The target is lipoate--protein ligase.

Target sequence: MHGEYKVPGGKLVVADLRVHNGLLTDVRISGDFFLEPPEALDAINHALSGLPAEADEAQLSEAVARALPADAELFGFSPDAVAVVVRRALA

Starting minibinder: SRRLKRLIRKFLRRKGITDEYDIERFIDIFQSKPLMVSRYKKFFGKEVSEEEVEDVLDSLSEEEFESFLEFMMERGFGDNFFRYRRRNQ

Co-folded model of the target and the binder:
């Protein structure tokens, strides 16, 4: 399943994922954004895996935000952008 | 800055990145003032304002700026940034 979202004033965010037993699996977030430290991307992917496929944008955004290291720096996207792109992949 | 854009293009070509779409994407995110301030502080250990950062970077020697660009590329770039858009690879 595949979704794309060009953040207004930001960068392209892409989601590739699967759904198994009603849960998100094999989640991979990518795109033209800059993210430091690099482990933050793995943290995002991990936080989204295992969530219900019915999770709304607020739930998805909150899960992403909680998973980020306290010193994470996101340029060109946001947890809200990730939530949008995941819902787009599921649509 | 025109000089900084020229140096960035030279750097990217040396790395084997010659596709104009990829070059413009890199230039666009590199122009982020908050990102430049953040990476300048981490690399040089000095504070710089968003208003000053471009001029300060433009004052670097070509060698110093290339070292800064290597530092910026060290982490956080790769499949997420220079992602192939479809291609049969």
């Amino acid at each position: 399943m595949h979704g794309e979202y060009k953040v207004p004033g930001g960068k392209l965010v892409v989601a590739d994922l699967r759904v198994h037993n009603g849960l998100l699996t094999d989640v991979r977030i990518s795109g033209d954004f800059f993210l430091e430290p690099p482990e933050a991307l793995d943290a995002i992917n991990h936080a989204l895996s295992g969530l219900p496929a019915e999770a709304d944008e607020a739930q998805l955004s909150e899960a992403v935000a909680r998973a980020l290291p306290a010193d994470a720096e996101l340029f060109g996207f946001s947890p809200d952008a990730v939530a949008v792109v995941v819902r787009r992949a599921l649509a | 800055s025109r000089r900084l854009k020229r140096l960035i293009r030279k750097f990217l070509r040396r790395k084997g990145i010659t596709d104009e779409y990829d070059i413009e994407r890199f230039i666009d995110i590199f122009q982020s003032k908050p990102l430049m301030v953040s990476r300048y502080k981490k690399f040089f250990g000095k504070e710089v304002s968003e208003e000053e950062v471009e001029d300060v970077l433009d004052s670097l020697s070509e060698e110093e700026f290339e070292s800064f660009l290597e530092f910026m590329m060290e982490r956080g770039f790769g499949d997420n940034f220079f992602r192939y858009r479809r291609r049969n690879q």

Every structure and outcome described here was predicted by a model, and none was measured in an experiment.

## Candidate 1: Arg75→Val

Binder Arg75, in helix 5, formed salt bridges with target Glu36 and Glu39 and rested against Pro38. Engineered into the starting design, Arg75→Val was predicted to loosen binding. The variant could not be placed reliably on the target, but a short, neutral valine presumably could not replace a long cation reaching toward two acids. The starting design remained the parent, the best design so far.

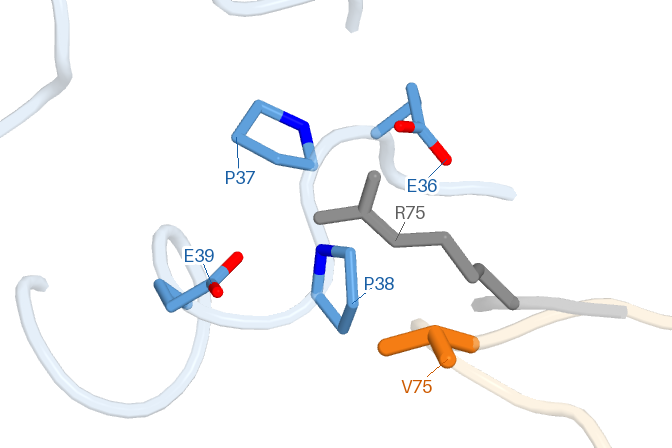
Arg75→Val overlaid on the earlier pose near target Glu36, Pro38 and Glu39, with the old side chain gray, the new one orange and target residues blue. These views use one predicted model apiece and draw its polar contacts as dashes; a bond that most other predictions lack is treated as absent in the text.

## Candidate 2: Asp28→Pro

Binder Asp28, in helix 2, only grazed target Lys11. The Asp28→Pro variant was modelled as binding less tightly than the parent and was dropped. No dependable binding geometry emerged. Proline may have disturbed the helix, and it also removed a negative charge near the lysine.

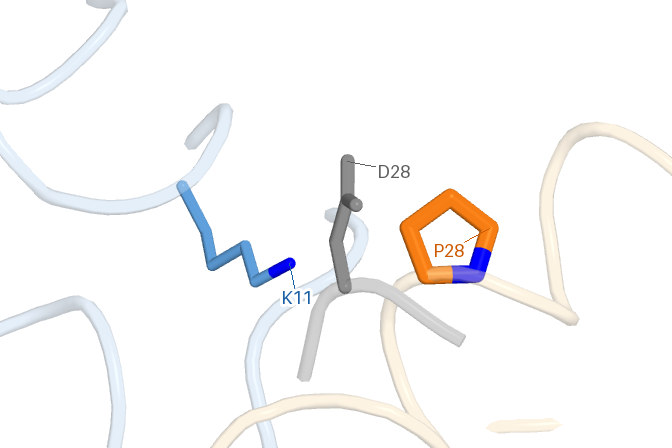
Asp28→Pro beside target Lys11.

## Candidate 3: Pro34→Leu/Arg75→Lys

Binder Pro34, in helix 3, brushed target Phe75, while binder Arg75 paired with target Glu36 and Glu39. If tested, Pro34→Leu/Arg75→Lys would be expected to come out behind the parent. Its placement was uncertain. Lysine kept the charge but perhaps lacked the reach of arginine, although neither swap could be blamed alone.

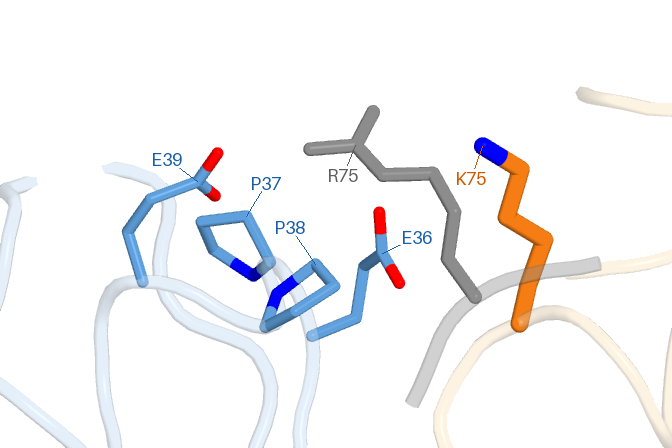
Arg75→Lys near target Glu36, Pro38 and Glu39.

## Candidate 4: Asp28→Met

This swap again replaced the binder aspartate at the fringe of target Lys11. Once Asp28→Met was introduced, predicted binding became weaker, with no trustworthy model of the complex. Methionine suits helices, so loss of the negative charge offered a possible explanation common to both swaps here.

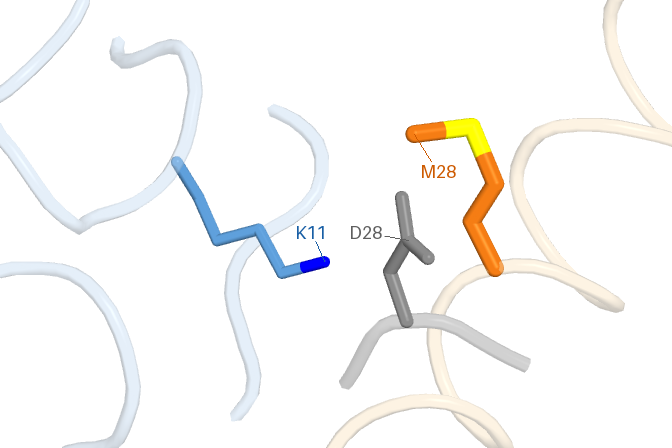
Asp28→Met beside target Lys11.

## Candidate 5: Arg39→Gln

Binder Arg39, in helix 3, lay against target Phe34 and formed a salt bridge with Glu36. Built into the parent, Arg39→Gln tightened predicted binding and was carried forward.

Glutamine kept the contact with target Phe34 and hydrogen-bonded to Glu36, while binder Tyr84 gained packing against target Leu12 and Val14. The smaller amide may have let the binder settle more closely while still giving the acid a partner.

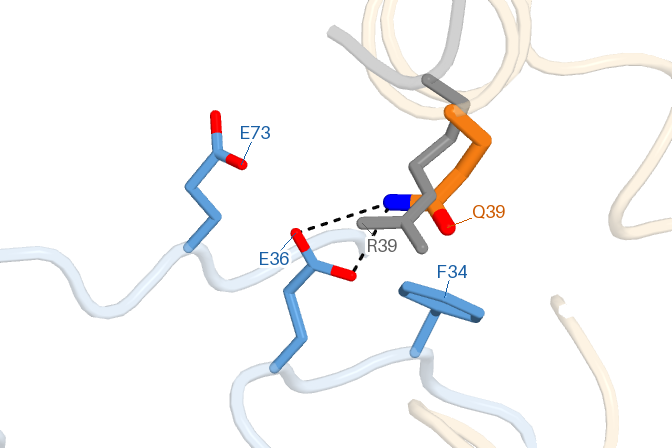
Arg39→Gln with target Phe34, Glu36 and Glu73.

## Candidate 6: Ser32→Glu

Binder Ser32 sat in a loop without any consistent target contact. The Ser32→Glu variant was computed to bind more tightly than the parent and replaced it.

Glutamate lay along target Lys11 and formed a salt bridge with it. The longer, charged side chain apparently recruited a partner that serine could not reach, outweighing the lost contact between binder Asn80 and target Ser30.

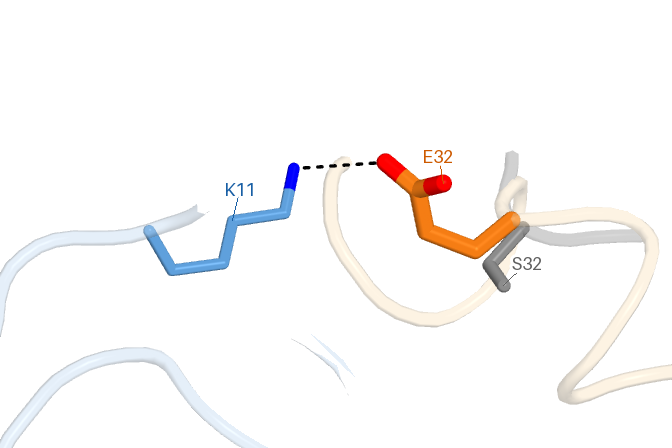
Ser32→Glu beside target Lys11.

## Candidate 7: Val53→Ile

Binder Val53, in helix 4, made no lasting contact with the target. In a test, Val53→Ile would be expected to fall far behind the parent.

Isoleucine made no lasting contact either, yet binder Asp28 and Ile29 lost their hold on target Lys11, and binder Ser38 left target Phe75. Binder Gln39 gained a hydrogen bond to target Glu73. Extra bulk may have nudged the helices, but the contacts did not clearly explain so large a drop.

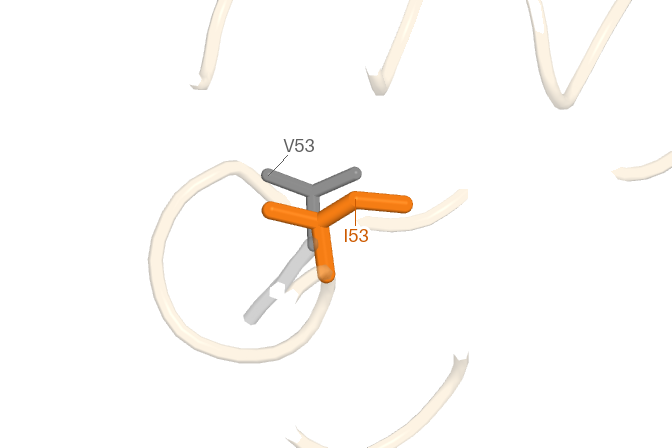
Val53→Ile, with no target residue close enough to draw.

## Candidate 8: Ile29→Asp/Asn80→Gln

Binder Ile29, in helix 2, touched target Lys11 and Phe75. Binder Asn80, in a loop, hydrogen-bonded to the backbone of target Gly31 and Phe33 and nestled against Phe33 and Leu41. With Ile29→Asp/Asn80→Gln in place, predicted binding became much weaker.

The binder shifted. Its Asp29 paired with target Lys11, and its Gln80 touched target Asp32 and Phe33 but made neither hydrogen bond. Binder Arg25 and Arg87 approached like charges, target Lys11 and Arg28 respectively. Lost bonds and repulsion probably both hurt, though the swaps were not separated.

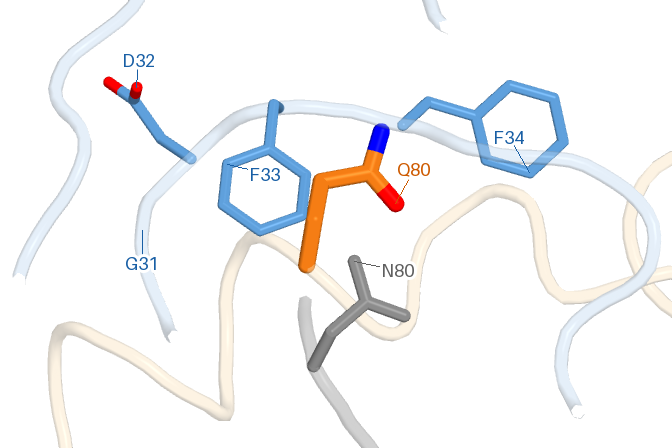
Asn80→Gln near target Gly31, Asp32, Phe33 and Phe34, with the old binder overlaid on the new pose.

## Candidate 9: Gln39→Val

Binder Gln39 leaned on target Phe34 and hydrogen-bonded to Glu36. Engineered into the parent, Gln39→Val greatly loosened predicted binding. Its contacts could not be assigned with confidence. Valine is short, favors helices less and has no polar tip, any of which could have contributed.

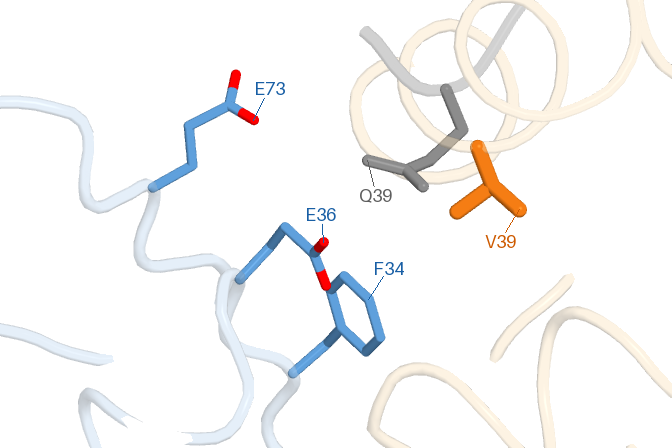
Gln39→Val with target Phe34, Glu36 and Glu73.

## Candidate 10: Ile29→Val/Gln39→Met

Binder Ile29 contacted target Lys11 and Phe75, and binder Gln39 engaged target Phe34 and Glu36. The Ile29→Val/Gln39→Met variant was predicted to bind less tightly than the parent.

Valine retained only target Lys11. Methionine touched both of glutamine's partners but lacked the hydrogen bond. Salt bridges from binder Asp28 to target Lys11 and from binder Lys42 to target Glu36 also disappeared. Reduced packing and fewer polar contacts plausibly shared the cost.

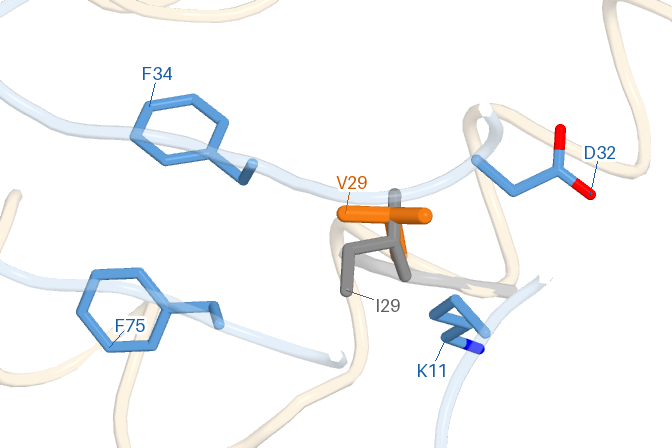
Ile29→Val with target Lys11, Asp32, Phe34 and Phe75.

## Candidate 11: Ile29→Phe/Gly76→Ser

Binder Ile29 sat against target Lys11 and Phe75, while binder Gly76, in helix 5, skimmed target Phe33, Phe34 and Leu35. If tested, Ile29→Phe/Gly76→Ser would be expected to trail the parent by a wide margin. No reliable complex was obtained. Both swaps added bulk, so either might have crowded the interface.

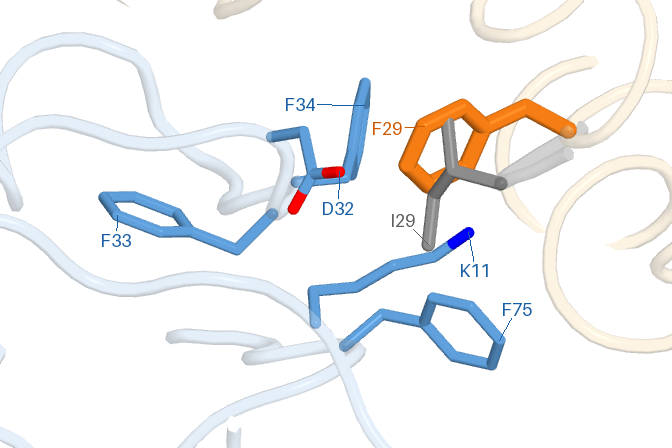
Ile29→Phe with target Lys11, Phe33, Phe34 and Phe75.

## Candidate 12: Arg25→Tyr

Binder Arg25, in helix 2, lay against target Asp32 in a salt bridge. Once Arg25→Tyr was introduced, the design became a far weaker binder in the prediction.

The binder moved, with tyrosine touching target Lys11 and Asp32 and hydrogen-bonding to the backbone of Asp32 and Phe33. Binder Ile29 and Glu32 gained contacts with target Phe34 and Phe75 respectively, but Glu32 separated from target Lys11. The new contacts seemingly could not repay two lost salt bridges.

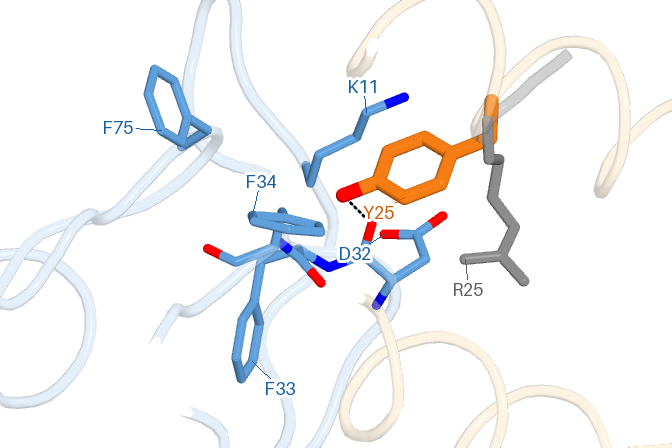
Arg25→Tyr near target Lys11, Asp32 and Phe33, with the old binder overlaid on the new pose.

## Candidate 13: Phe30→Val/Met73→Tyr

Neither binder Phe30, in helix 2, nor Met73, in helix 5, touched the target consistently. Built into the parent, Phe30→Val/Met73→Tyr tightened modelled binding, and both swaps were kept.

The new residues also stayed off the interface. However, binder Ile29 gained target Phe33 and Phe34, and binder Glu32 gained target Phe75, while binder Asp28, Ser38 and Lys42 gave up contacts. Repacking within the binder may have presented helix 2 better to these aromatic residues, but neither swap could be credited alone.

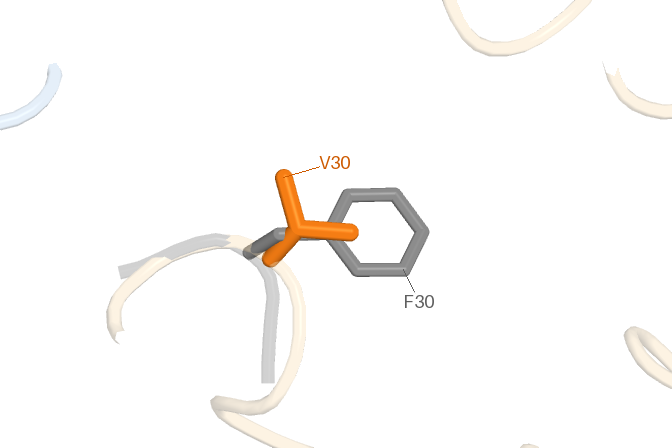
Phe30→Val, with no target residue close enough to draw.

## Candidate 14: Ile29→Val

Binder Ile29 now fitted against target Lys11, Phe33, Phe34 and Phe75. The Ile29→Val variant was computed to bind less tightly than the parent.

Valine merely brushed target Lys11, Asp32 and Phe34, although binder Arg86 gained a contact with target Glu4. Made alone this time, the swap suggested that isoleucine's extra carbon was needed to fill the space.

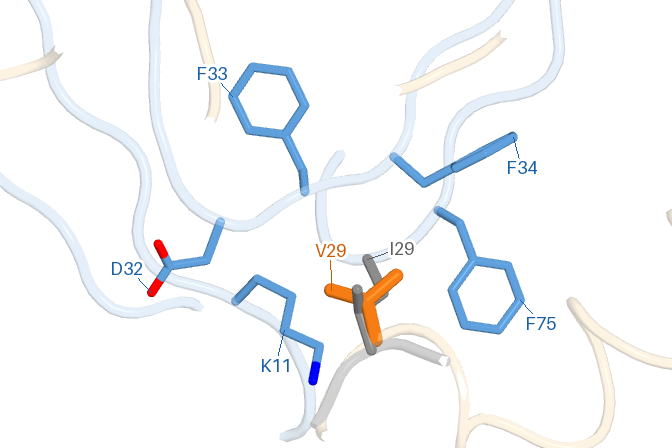
Ile29→Val with target Lys11, Asp32, Phe33, Phe34 and Phe75.

## Candidate 15: Leu35→Phe

Binder Leu35, in helix 3, rested on target Phe34 and Phe75. Put to a test, Leu35→Phe would be expected to finish far behind the parent.

Phenylalanine kept both partners, but binder Glu32 lost its packing and salt bridge with target Lys11. The larger ring may have displaced the neighboring loop, so that a similarly hydrophobic residue was still a poor fit.

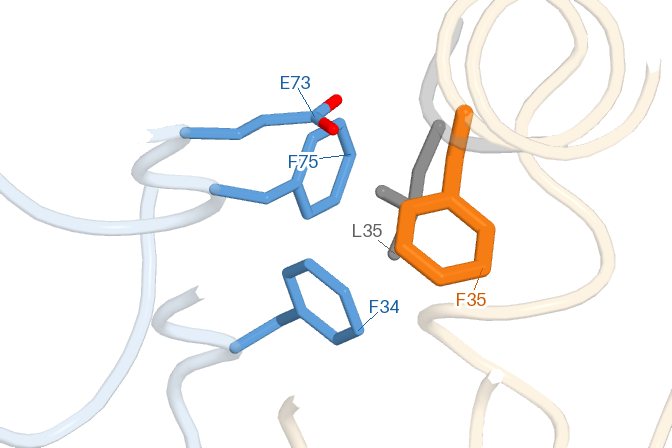
Leu35→Phe with target Phe34, Glu73 and Phe75.

## Candidate 16: Glu32→Asp/Arg85→Gln

Binder Glu32 formed a salt bridge with target Lys11 and touched Phe75, while the binder's loop residue Arg85 paired with target Asp16. With Glu32→Asp/Arg85→Gln introduced, predicted binding became weaker.

Aspartate only grazed target Phe75, and glutamine skimmed target His2, Glu4 and Val14. Among mixed changes elsewhere, binder Ile29 lost target Lys11 and Phe75. Shortening one side chain and neutralizing the other probably broke the salt bridges, though their separate costs were unknown.

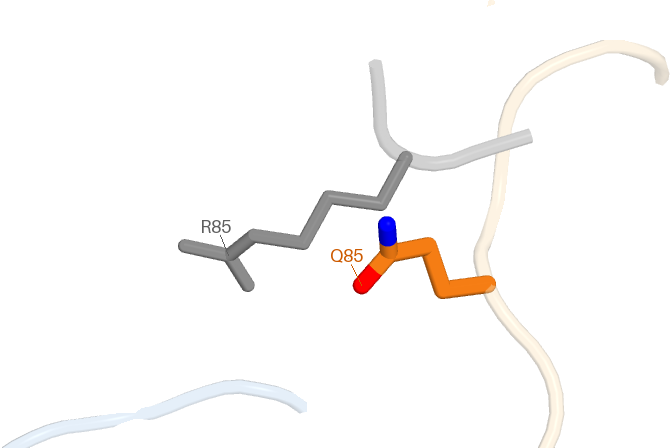
Arg85→Gln, with the old binder overlaid on the new pose and no target residue close enough to draw.

## Candidate 17: Gly76→Ser

In this parent, binder Gly76 shared a backbone-to-backbone hydrogen bond with target Leu35. Engineered in alone, Gly76→Ser sharply loosened predicted binding, leaving the binder's position unresolved. Such a close approach between main chains likely left no room for a side chain, which would also fit candidate 11.

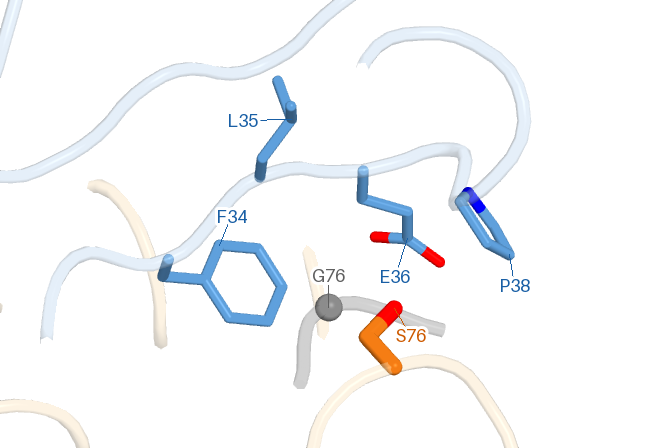
Gly76→Ser with target Phe34, Leu35, Glu36 and Pro38.

## Candidate 18: Gly78→Lys

Binder Gly78, in a loop, had no regular partner on the target. The Gly78→Lys variant was predicted to bind more tightly and became the parent.

Lysine found no regular partner either, and binder Ile29 lost its contact with target Phe34, so the contacts did not explain the gain. Replacing a flexible glycine might have steadied the loop.

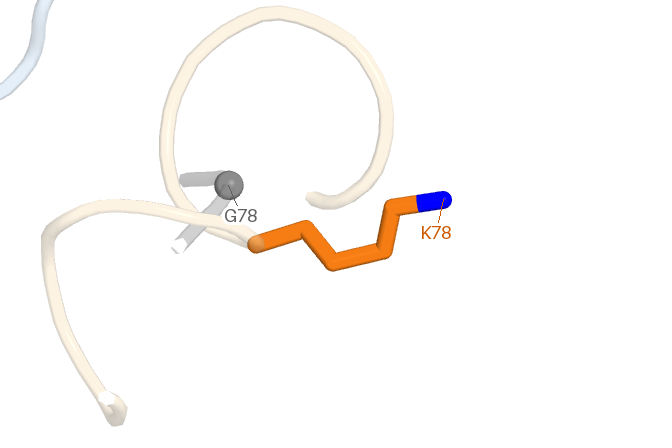
Gly78→Lys, with no target residue close enough to draw.

## Candidate 19: Asn80→Ile

Binder Asn80 hydrogen-bonded to the backbone of target Gly31 and Phe33 and lay against Phe33 and Leu41. If tested, Asn80→Ile would be expected to come out far behind the parent.

Isoleucine touched target Gly31, Phe33, Leu35 and Leu41 but made neither hydrogen bond, and binder Arg83 lost its backbone hydrogen bond to target Arg28. Hydrophobic packing apparently could not replace asparagine's precise polar fit, which glutamine had also lacked.

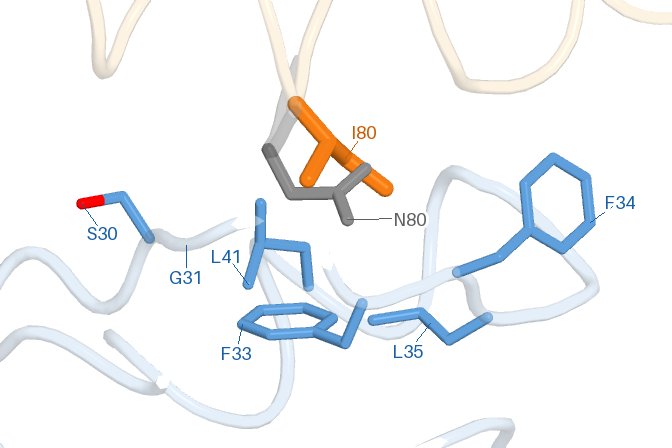
Asn80→Ile with target Gly31, Phe33, Leu35 and Leu41.

## What the predictions favored

The best design was candidate 18, carrying Phe30→Val/Ser32→Glu/Arg39→Gln/Met73→Tyr/Gly78→Lys. It was predicted to bind far more tightly than the starting design, with a confidently modelled interface.

Final minibinder: SRRLKRLIRKFLRRKGITDEYDIERFIDIVQEKPLMVSQYKKFFGKEVSEEEVEDVLDSLSEEEFESFLEFMYERGFKDNFFRYRRRNQ

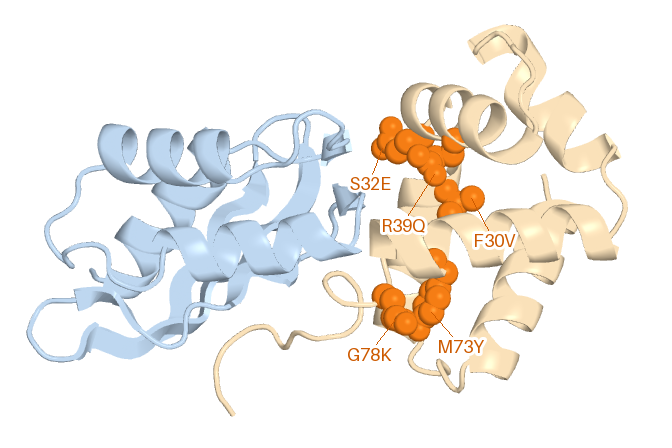
The final complex, with the target pale blue, the binder pale orange and side chains that differ from the start as orange spheres.

The predictions favored closely fitted hydrophobic residues over target Phe33, Phe34 and Phe75, supplied by binder Ile29, Leu35 and Phe77. Size appeared to matter in both directions, since valine at binder position 29 and phenylalanine at 35 each lost ground.

Around that patch, they favored long side chains of complementary charge: binder Arg25 for target Asp32, binder Glu32 for target Lys11, and binder Arg75 for target Glu36. At binder position 39, however, a neutral glutamine hydrogen-bonding to target Glu36 was preferred to arginine or valine.

Along the target's backbone from Gly31 to Leu35, they favored glycine at binder position 76 and asparagine at 80. Binder Tyr84 extended the interface over target Leu12 and Val14, although it was never varied. Positions outside the interface could help or harm, so they were not safe to treat as neutral.

The predictions argued against enlarging binder Gly76 or Leu35, removing the charge of Asp28, shortening or neutralizing the salt-bridging residues at 25, 32 and 75, and trading hydrogen bonds to the target's backbone for extra hydrophobic contact.